# Substitutions in a nanobody against the flagellar secretion chaperone FliS

A phenylalanine on a helix of FliS, a flagellar secretion chaperone from Gemmatimonadota, meets two different loops of the starting nanobody. Around it lies a mostly helical site that mixes methionine and leucines with charged side chains.

Target sequence: MSYATQASTYREMEVLSASPGQLVVMLYDHLLVALRRTHIAMEAHNPELRSSHLDRARLVITELLATLDREAGGEVAENLSALYTFFFTELVDLGLHPDVVRLGRVTAMVTDLRDAFAQASGVGLQSVAS

Starting nanobody: QVQLVESGGGSVQAGGSLRLSCAASGYIERIIATAWFRQAPGKGDERVAVIFPLVNLTNYADSVKGRFTISQDNAKNTVYLQMNSLKPEDTALYYCASEYRDDGGRSERNWGQGTQVTVSS

Folding the sequences together gives this model.
């Protein structure tokens, strides 16, 4: 990858991070915190904390969905909406039927997506974004 | 449900290449993620690559970055793992798993049986 290509990617990330790009990665991080706290509450057999952390996780997903509405649609927005809807539905079901293994699979997928978004958005340019 | 069949394994000398295939069949409404795992003798499972078809995003284990590439062919319901610059340490049983949604809206994960890759010095 040439320097000009990396510089162009960095400039696009700065424009996006004035609003959507940094917000998206931050929202993924908040989602992961809520999922990990849900896991702890499940292991502690604490349904009130489990419900509270699942509510927070679902709220973060609605914020992720809202970022899509601001980007004017298209196939990418529709596909991301479908993916976020999948996670939302999983968390609803996990509230009804607690399942640590299933929660772990959701958490792993969100982690992989967070890492992929961070790399594509130029968060891997840590000397600048940190 | 979804059935996964791996192919493309075999023996190759270090520095060589192989392409593994993970063919999916059955009723699939939507595949959320497909991942390749490997299990070397005496070691636990390692997830080496994942693809999210809806957004065409991929992620790789550090041990294979730059050498392995995961890709998909939507027309054939097949996910590939192109393995270049193979090392003896890559010797393992390689298998795939897919996360998908069924008609009832529940997620499921199905596994293939695996294909052996052996890399000799």
């Amino acid at each position: 990858m040439s320097y000009a290509t990396q510089a162009s990617t960095y400039r696009e990330m700065e424009v996006l991070s004035a609003s959507p790009g940094q917000l998206v990665v931050m929202l993924y991080d908040h989602l992961l915190v809520a999922l990990r706290r849900t896991h702890i509450a499940m292991e502690a057999h604490n349904p009130e904390l489990r419900s509270s952390h699942l509510d927070r996780a679902r709220l973060v997903i609605t914020e992720l969905l809202a970022t899509l509405d601001r980007e004017a649609g298209g196939e990418v927005a529709e596909n991301l909406s479908a993916l976020y809807t999948f996670f939302f539905t999983e968390l609803v079901d996990l509230g009804l039927h607690p399942d640590v293994v299933r929660l772990g699979r959701v958490t792993a997928m969100v982690t992989d997506l967070r890492d992929a978004f961070a790399q594509a958005s130029g968060v891997g340019l840590q000397s600048v974004a940190s | 449900q979804v059935q996964l069949v791996e192919s493309g394994g075999g023996s190759v000398q270090a520095g060589g290449s192989l392409r593994l295939s993970c063919a999916a069949s059955g009723y699939i409404e939507r595949i959320i993620a497909t991942a390749w795992f490997r299990q070397a003798p005496g070691k636990g499972d390692e997830r080496v690559a994942v693809i999210f078809p809806l957004v065409n995003l991929t992620n790789y284990a550090d041990s294979v970055k730059g050498r392995f590439t995961i890709s998909q062919d939507n027309a054939k319901n097949t996910v590939y793992l192109q393995m270049n610059s193979l090392k003896p340490e890559d010797t393992a049983l390689y298998y795939c798993a897919s996360e998908y949604r069924d008609d009832g809206g529940r997620s499921e994960r199905n596994w293939g049986q695996g294909t052996q890759v052996t890399v000799s010095s």

All structures and binding effects described here are computed predictions, not laboratory measurements. Numbering runs sequentially along each chain and follows no antibody scheme.

The phenylalanine is target F86, contacted by binder I32 in the CDR1 loop and by R101 and S107 in CDR3. The binder's CDR2 covers target residues including N79, L83, M109 and L113, while its framework residue R47 forms a salt bridge with target D112.

1. The V50N variant, modelled in complex with the target, is seemingly a much weaker binder. In CDR2, V50 rests against target D112, but with asparagine the nanobody cannot be placed reliably. A polar amide may be a poor replacement for valine's compact hydrocarbon.

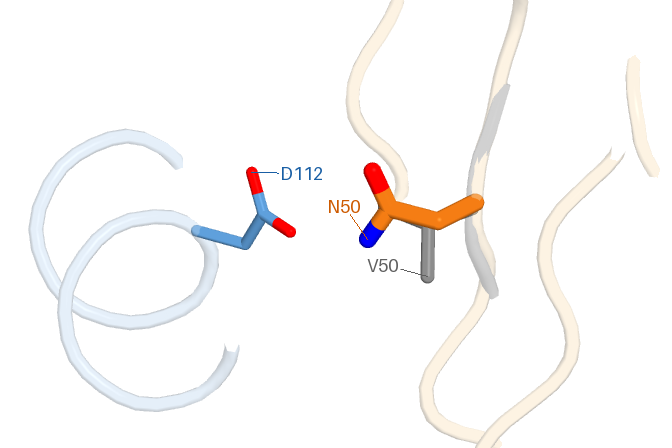
V50N overlaid on the earlier pose, with the old side chain gray, the new one orange and target D112 blue. Only one of the repeated predictions is pictured each time, with dashes for its possible hydrogen bonds; the discussion ignores those that don't recur across predictions.

2. Introduce I32S and what you get is a large predicted decline in binding. Binder I32 lies against target F86, whereas the serine variant yields no trustworthy arrangement of the complex. Small, polar serine probably offers the aromatic ring too little nonpolar surface.

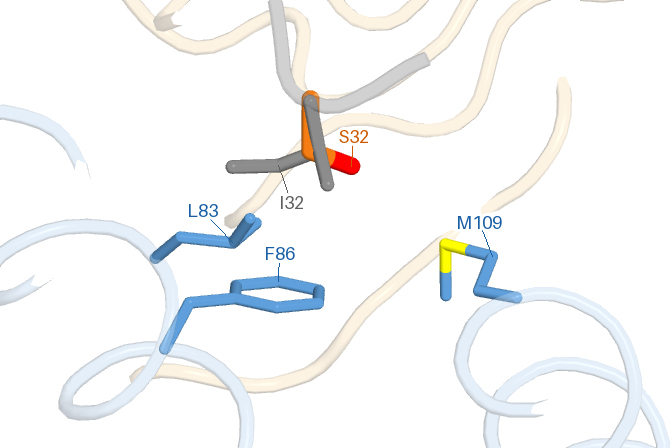
I32S overlaid on the earlier pose, beside target L83, F86 and M109.

3. Basically, A33T pushes predicted binding sharply upward. Alanine at this CDR1 position only grazes target M109, while threonine packs against it. The larger, branched side chain plausibly fills a gap beside the methionine. A33T is carried forward.

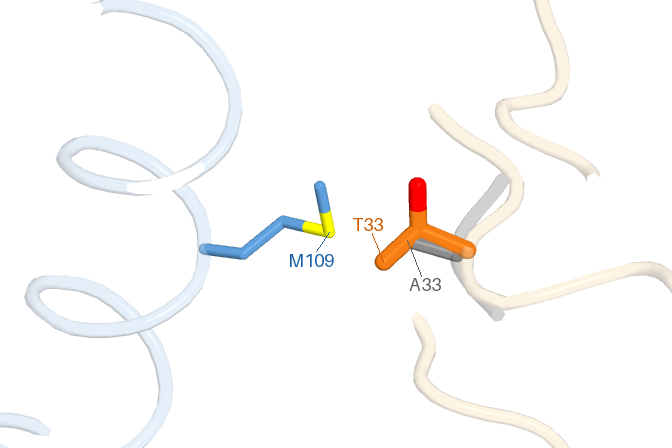
A33T beside target M109.

4. Modelled with the target, the R109L variant seems a weaker binder than the best design so far. In CDR3, R109 leans on target R105, bringing two positive charges together. Leucine keeps the contact and removes the apparent repulsion, so the contacts do not explain the decline.

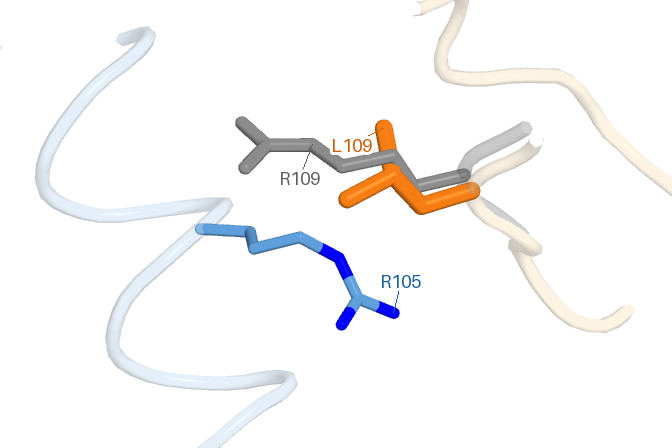
R109L beside target R105.

5. Introduce L54G and predicted binding falls steeply. In CDR2, L54 both packs against target N79 and hydrogen-bonds to it through the backbone. Glycine keeps only the bond, and binder E99 also loses its packing against target R105. Lost side-chain surface and a floppier loop are both plausible costs.

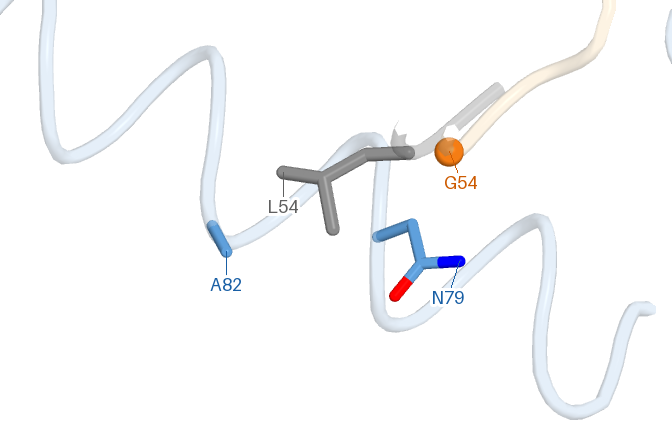
L54G beside target N79 and A82.

6. R109E pushes modelled binding far downward. Glutamate still lies against target R105 and turns the like-charge pairing into a salt bridge. That looks favorable, and the contacts leave the loss unexplained: an added salt bridge does not guarantee a better design.

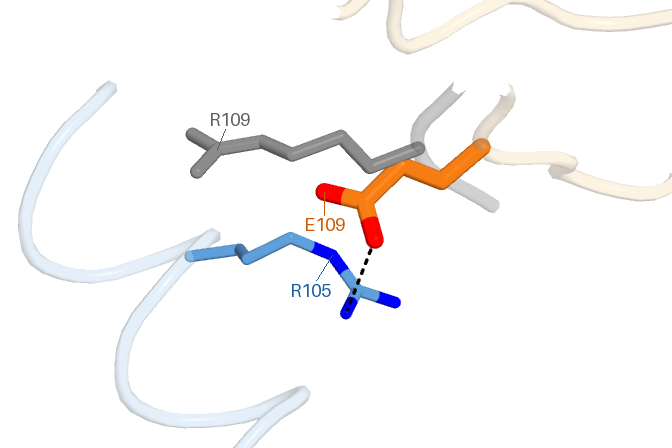
R109E beside target R105.

7. The R101F variant is predicted to be a much weaker binder. Either side chain at this CDR3 position contacts target F86, but with phenylalanine, binder S107 loses a hydrogen bond to target E90 and binder E99 stops packing against target R105. The rigid ring may disturb the rest of the loop.

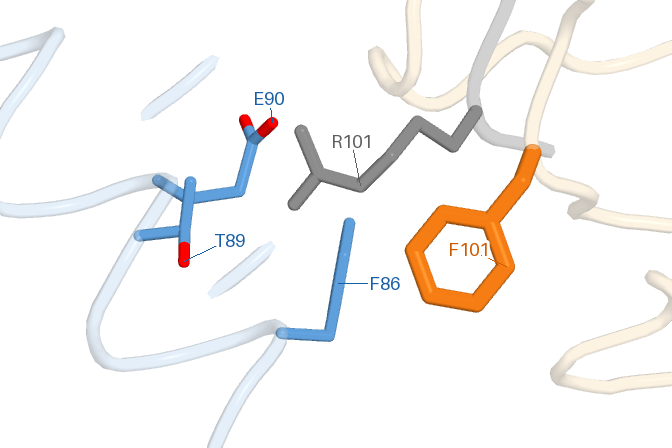
R101F beside target F86, T89 and E90.

8. Introduce L57I and what you get is an improvement in predicted binding. This CDR2 side chain keeps target A116 and trades target F117 for L113, while binder V50 loses its contact with target D112. Isoleucine branches closer to the backbone, which may fit this hydrophobic patch better. L57I joins A33T in the best design so far.

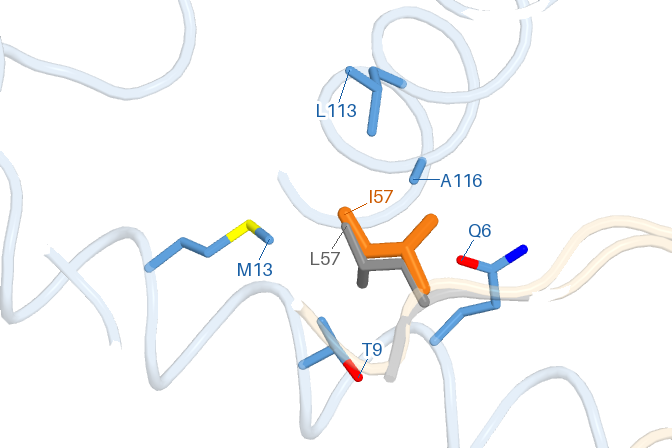
L57I, with the old binder overlaid on the new pose, near target residues including L113 and A116.

9. Basically, R109H leaves predicted binding about where it was. Histidine keeps the contact with target R105 without the like-charge pairing. Changes elsewhere may offset one another: for example, binder R30 gains target A82, while binder I32 loses target M109 and binder V55 loses target N79. Arginine stays.

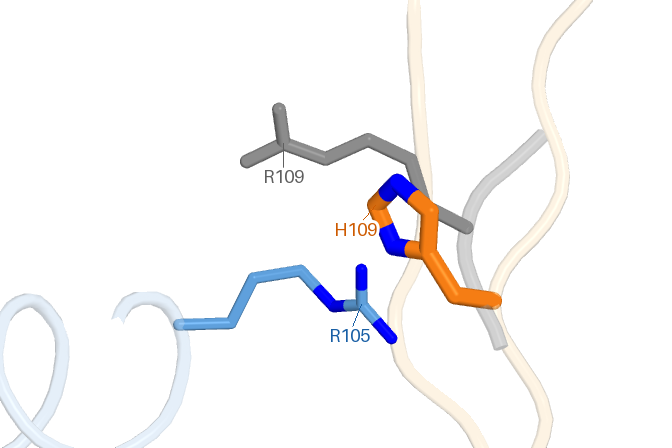
R109H beside target R105.

10. The F52W variant, modelled on the target, appears to bind far more weakly. In CDR2, F52 sits against target M109, D112 and L113, and tryptophan touches these plus L83. However, binder I57 loses target L113, and the hydrogen bond from binder N59 moves to the backbone of target D112. The bigger ring may crowd its neighbors.

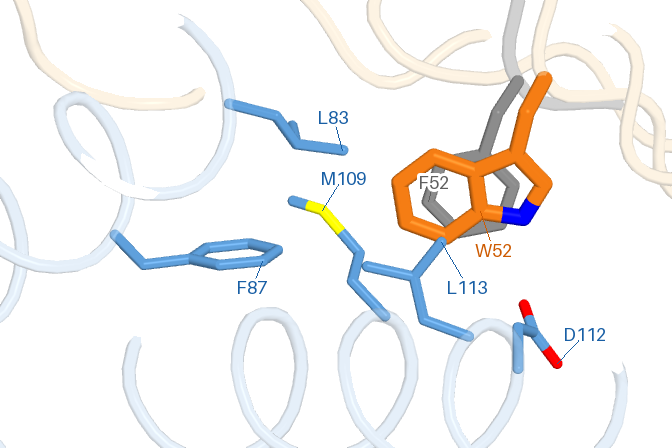
F52W among target L83, F87, M109, D112 and L113.

11. Introduce I32V and there is no real shift in predicted binding. Binder I32 now touches both F86 and M109 of the target. Valine keeps only F86, while binder T33 packs more closely on target M109 and binder R106 reaches target H97. Set beside the serine result, this suggests that hydrophobic character matters more than exact length. Isoleucine stays.

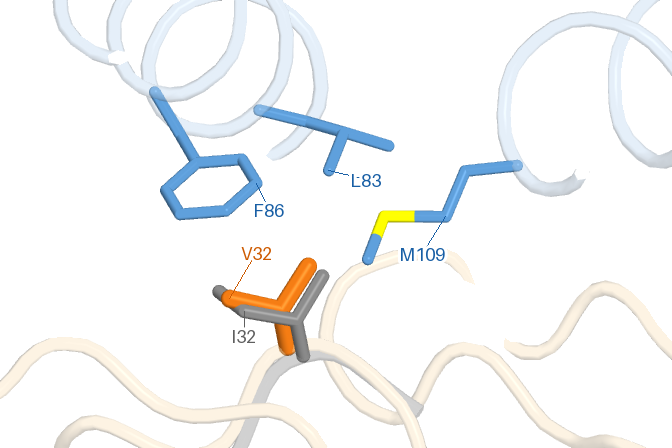
I32V beside target L83, F86 and M109.

12. L54G, now tried with I57 in the binder, pushes predicted binding downward. Again the backbone hydrogen bond to target N79 survives while the packing disappears, and this time binder R109 stops packing against target R105. A decline in both backgrounds suggests that the leucine side chain itself is useful.

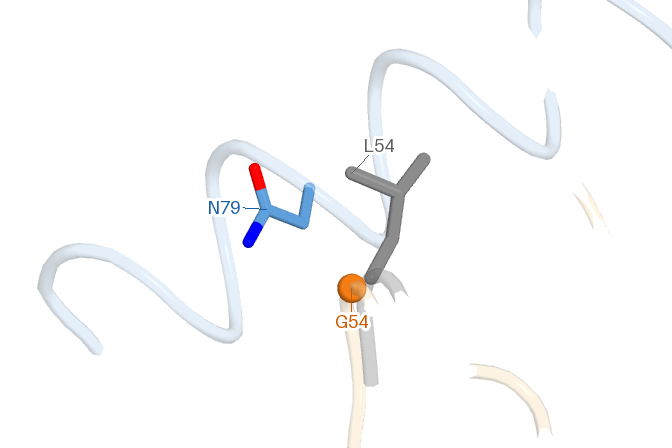
L54G beside target N79.

13. The E99D variant, modelled in the complex, is seemingly a stronger binder. The shorter CDR3 side chain gives up its salt bridge and packing with target R105 but stays against target M109. Binder T33 tightens against that methionine, and binder R106 gains target H97. Aspartate may let the surrounding residues settle more snugly. E99D is carried forward.

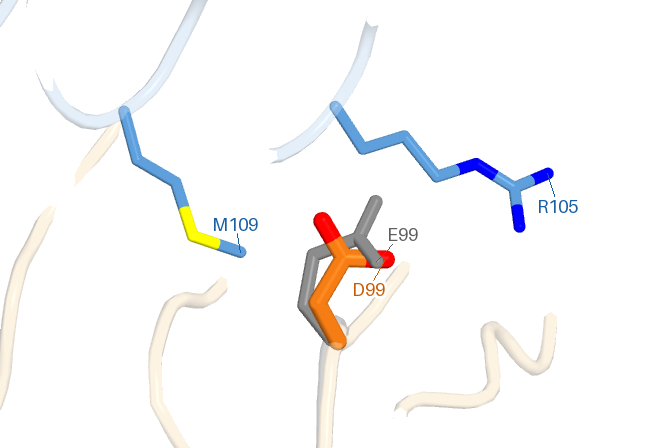
E99D beside target R105 and M109.

14. Introduce N59Q and what you get is essentially unchanged predicted binding. In CDR2, N59 hydrogen-bonds to target D112. The longer glutamine bonds to that residue's backbone and rests against it, apparently an even trade. The substitution is not kept.

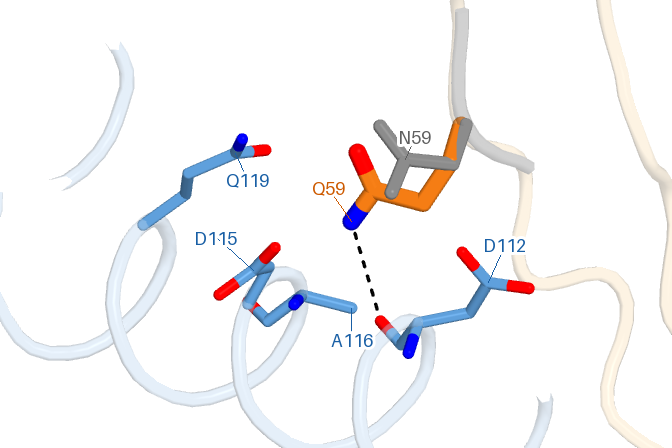
N59Q beside target D112, D115, A116 and Q119.

15. Basically, N59A moves predicted binding neither way. Alanine touches target D112 but cannot make asparagine's hydrogen bond. That bond probably adds little, perhaps because water satisfies the same groups about as well. Asparagine stays.

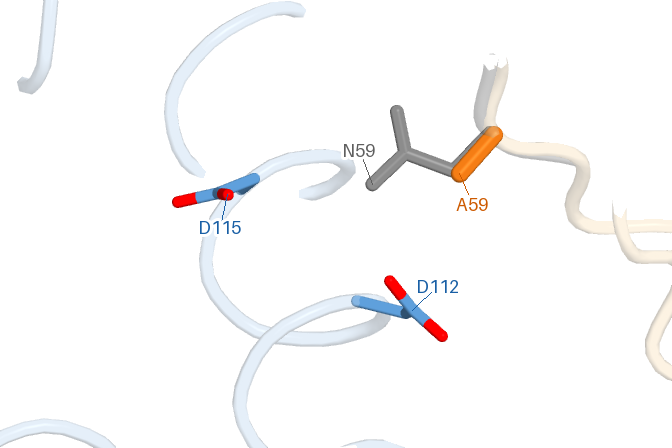
N59A beside target D112 and D115.

16. The D99G variant is computed to be a far weaker binder. Glycine scarcely reaches target M109, and the nanobody shifts. Binder T33 and F52 both lose that methionine, and F52 also loses target L83. New contacts from binder R47 and V50 to target D112, and a salt bridge from R47 to target D115, apparently cannot compensate. Aspartate stays.

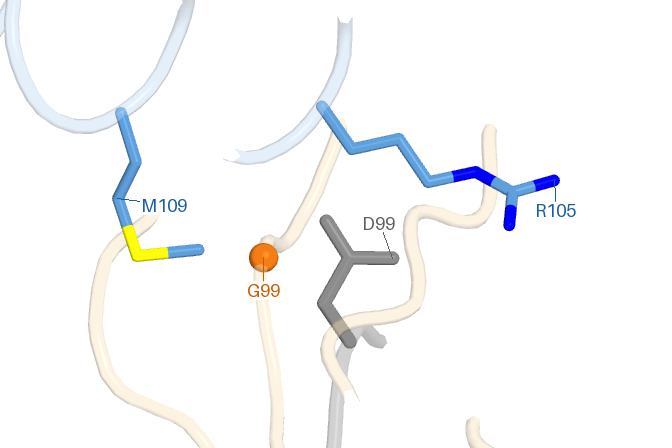
D99G beside target R105 and M109.

The best design overall is A33T+L57I+E99D, with a confidently modelled interface and predicted binding far better than that of the start.

Final nanobody: QVQLVESGGGSVQAGGSLRLSCAASGYIERIITTAWFRQAPGKGDERVAVIFPLVNITNYADSVKGRFTISQDNAKNTVYLQMNSLKPEDTALYYCASDYRDDGGRSERNWGQGTQVTVSS

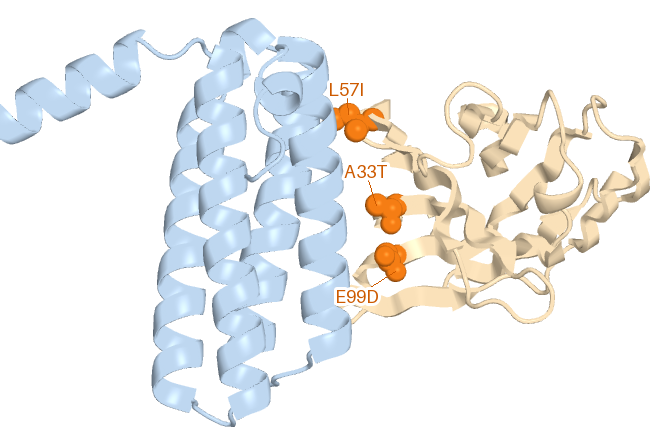
The whole final complex, with the target pale blue, the binder pale orange and the substituted side chains as orange spheres.

The predictions favor a binder that fits closely around target M109 and L113, using threonine at binder position 33, phenylalanine at 52, isoleucine at 57 and the short aspartate at 99. Target F86 is best met by isoleucine or valine at binder position 32, with arginine preferred to phenylalanine at 101. Binder V50 and L54 are also worth keeping, whereas position 59 accepts glutamine or alanine.

Polar links complete the modelled interface, from binder R47 to target D112, binder R106 to target D93 and H97, and binder S107 to target E90, although no variant tests them directly.

On the binder, the predictions argue against serine at 32, asparagine at 50, tryptophan at 52 and glycine at 54 or 99. They give no reward for a salt bridge to target R105, and at binder position 109 they favor arginine or histidine over leucine and especially glutamate.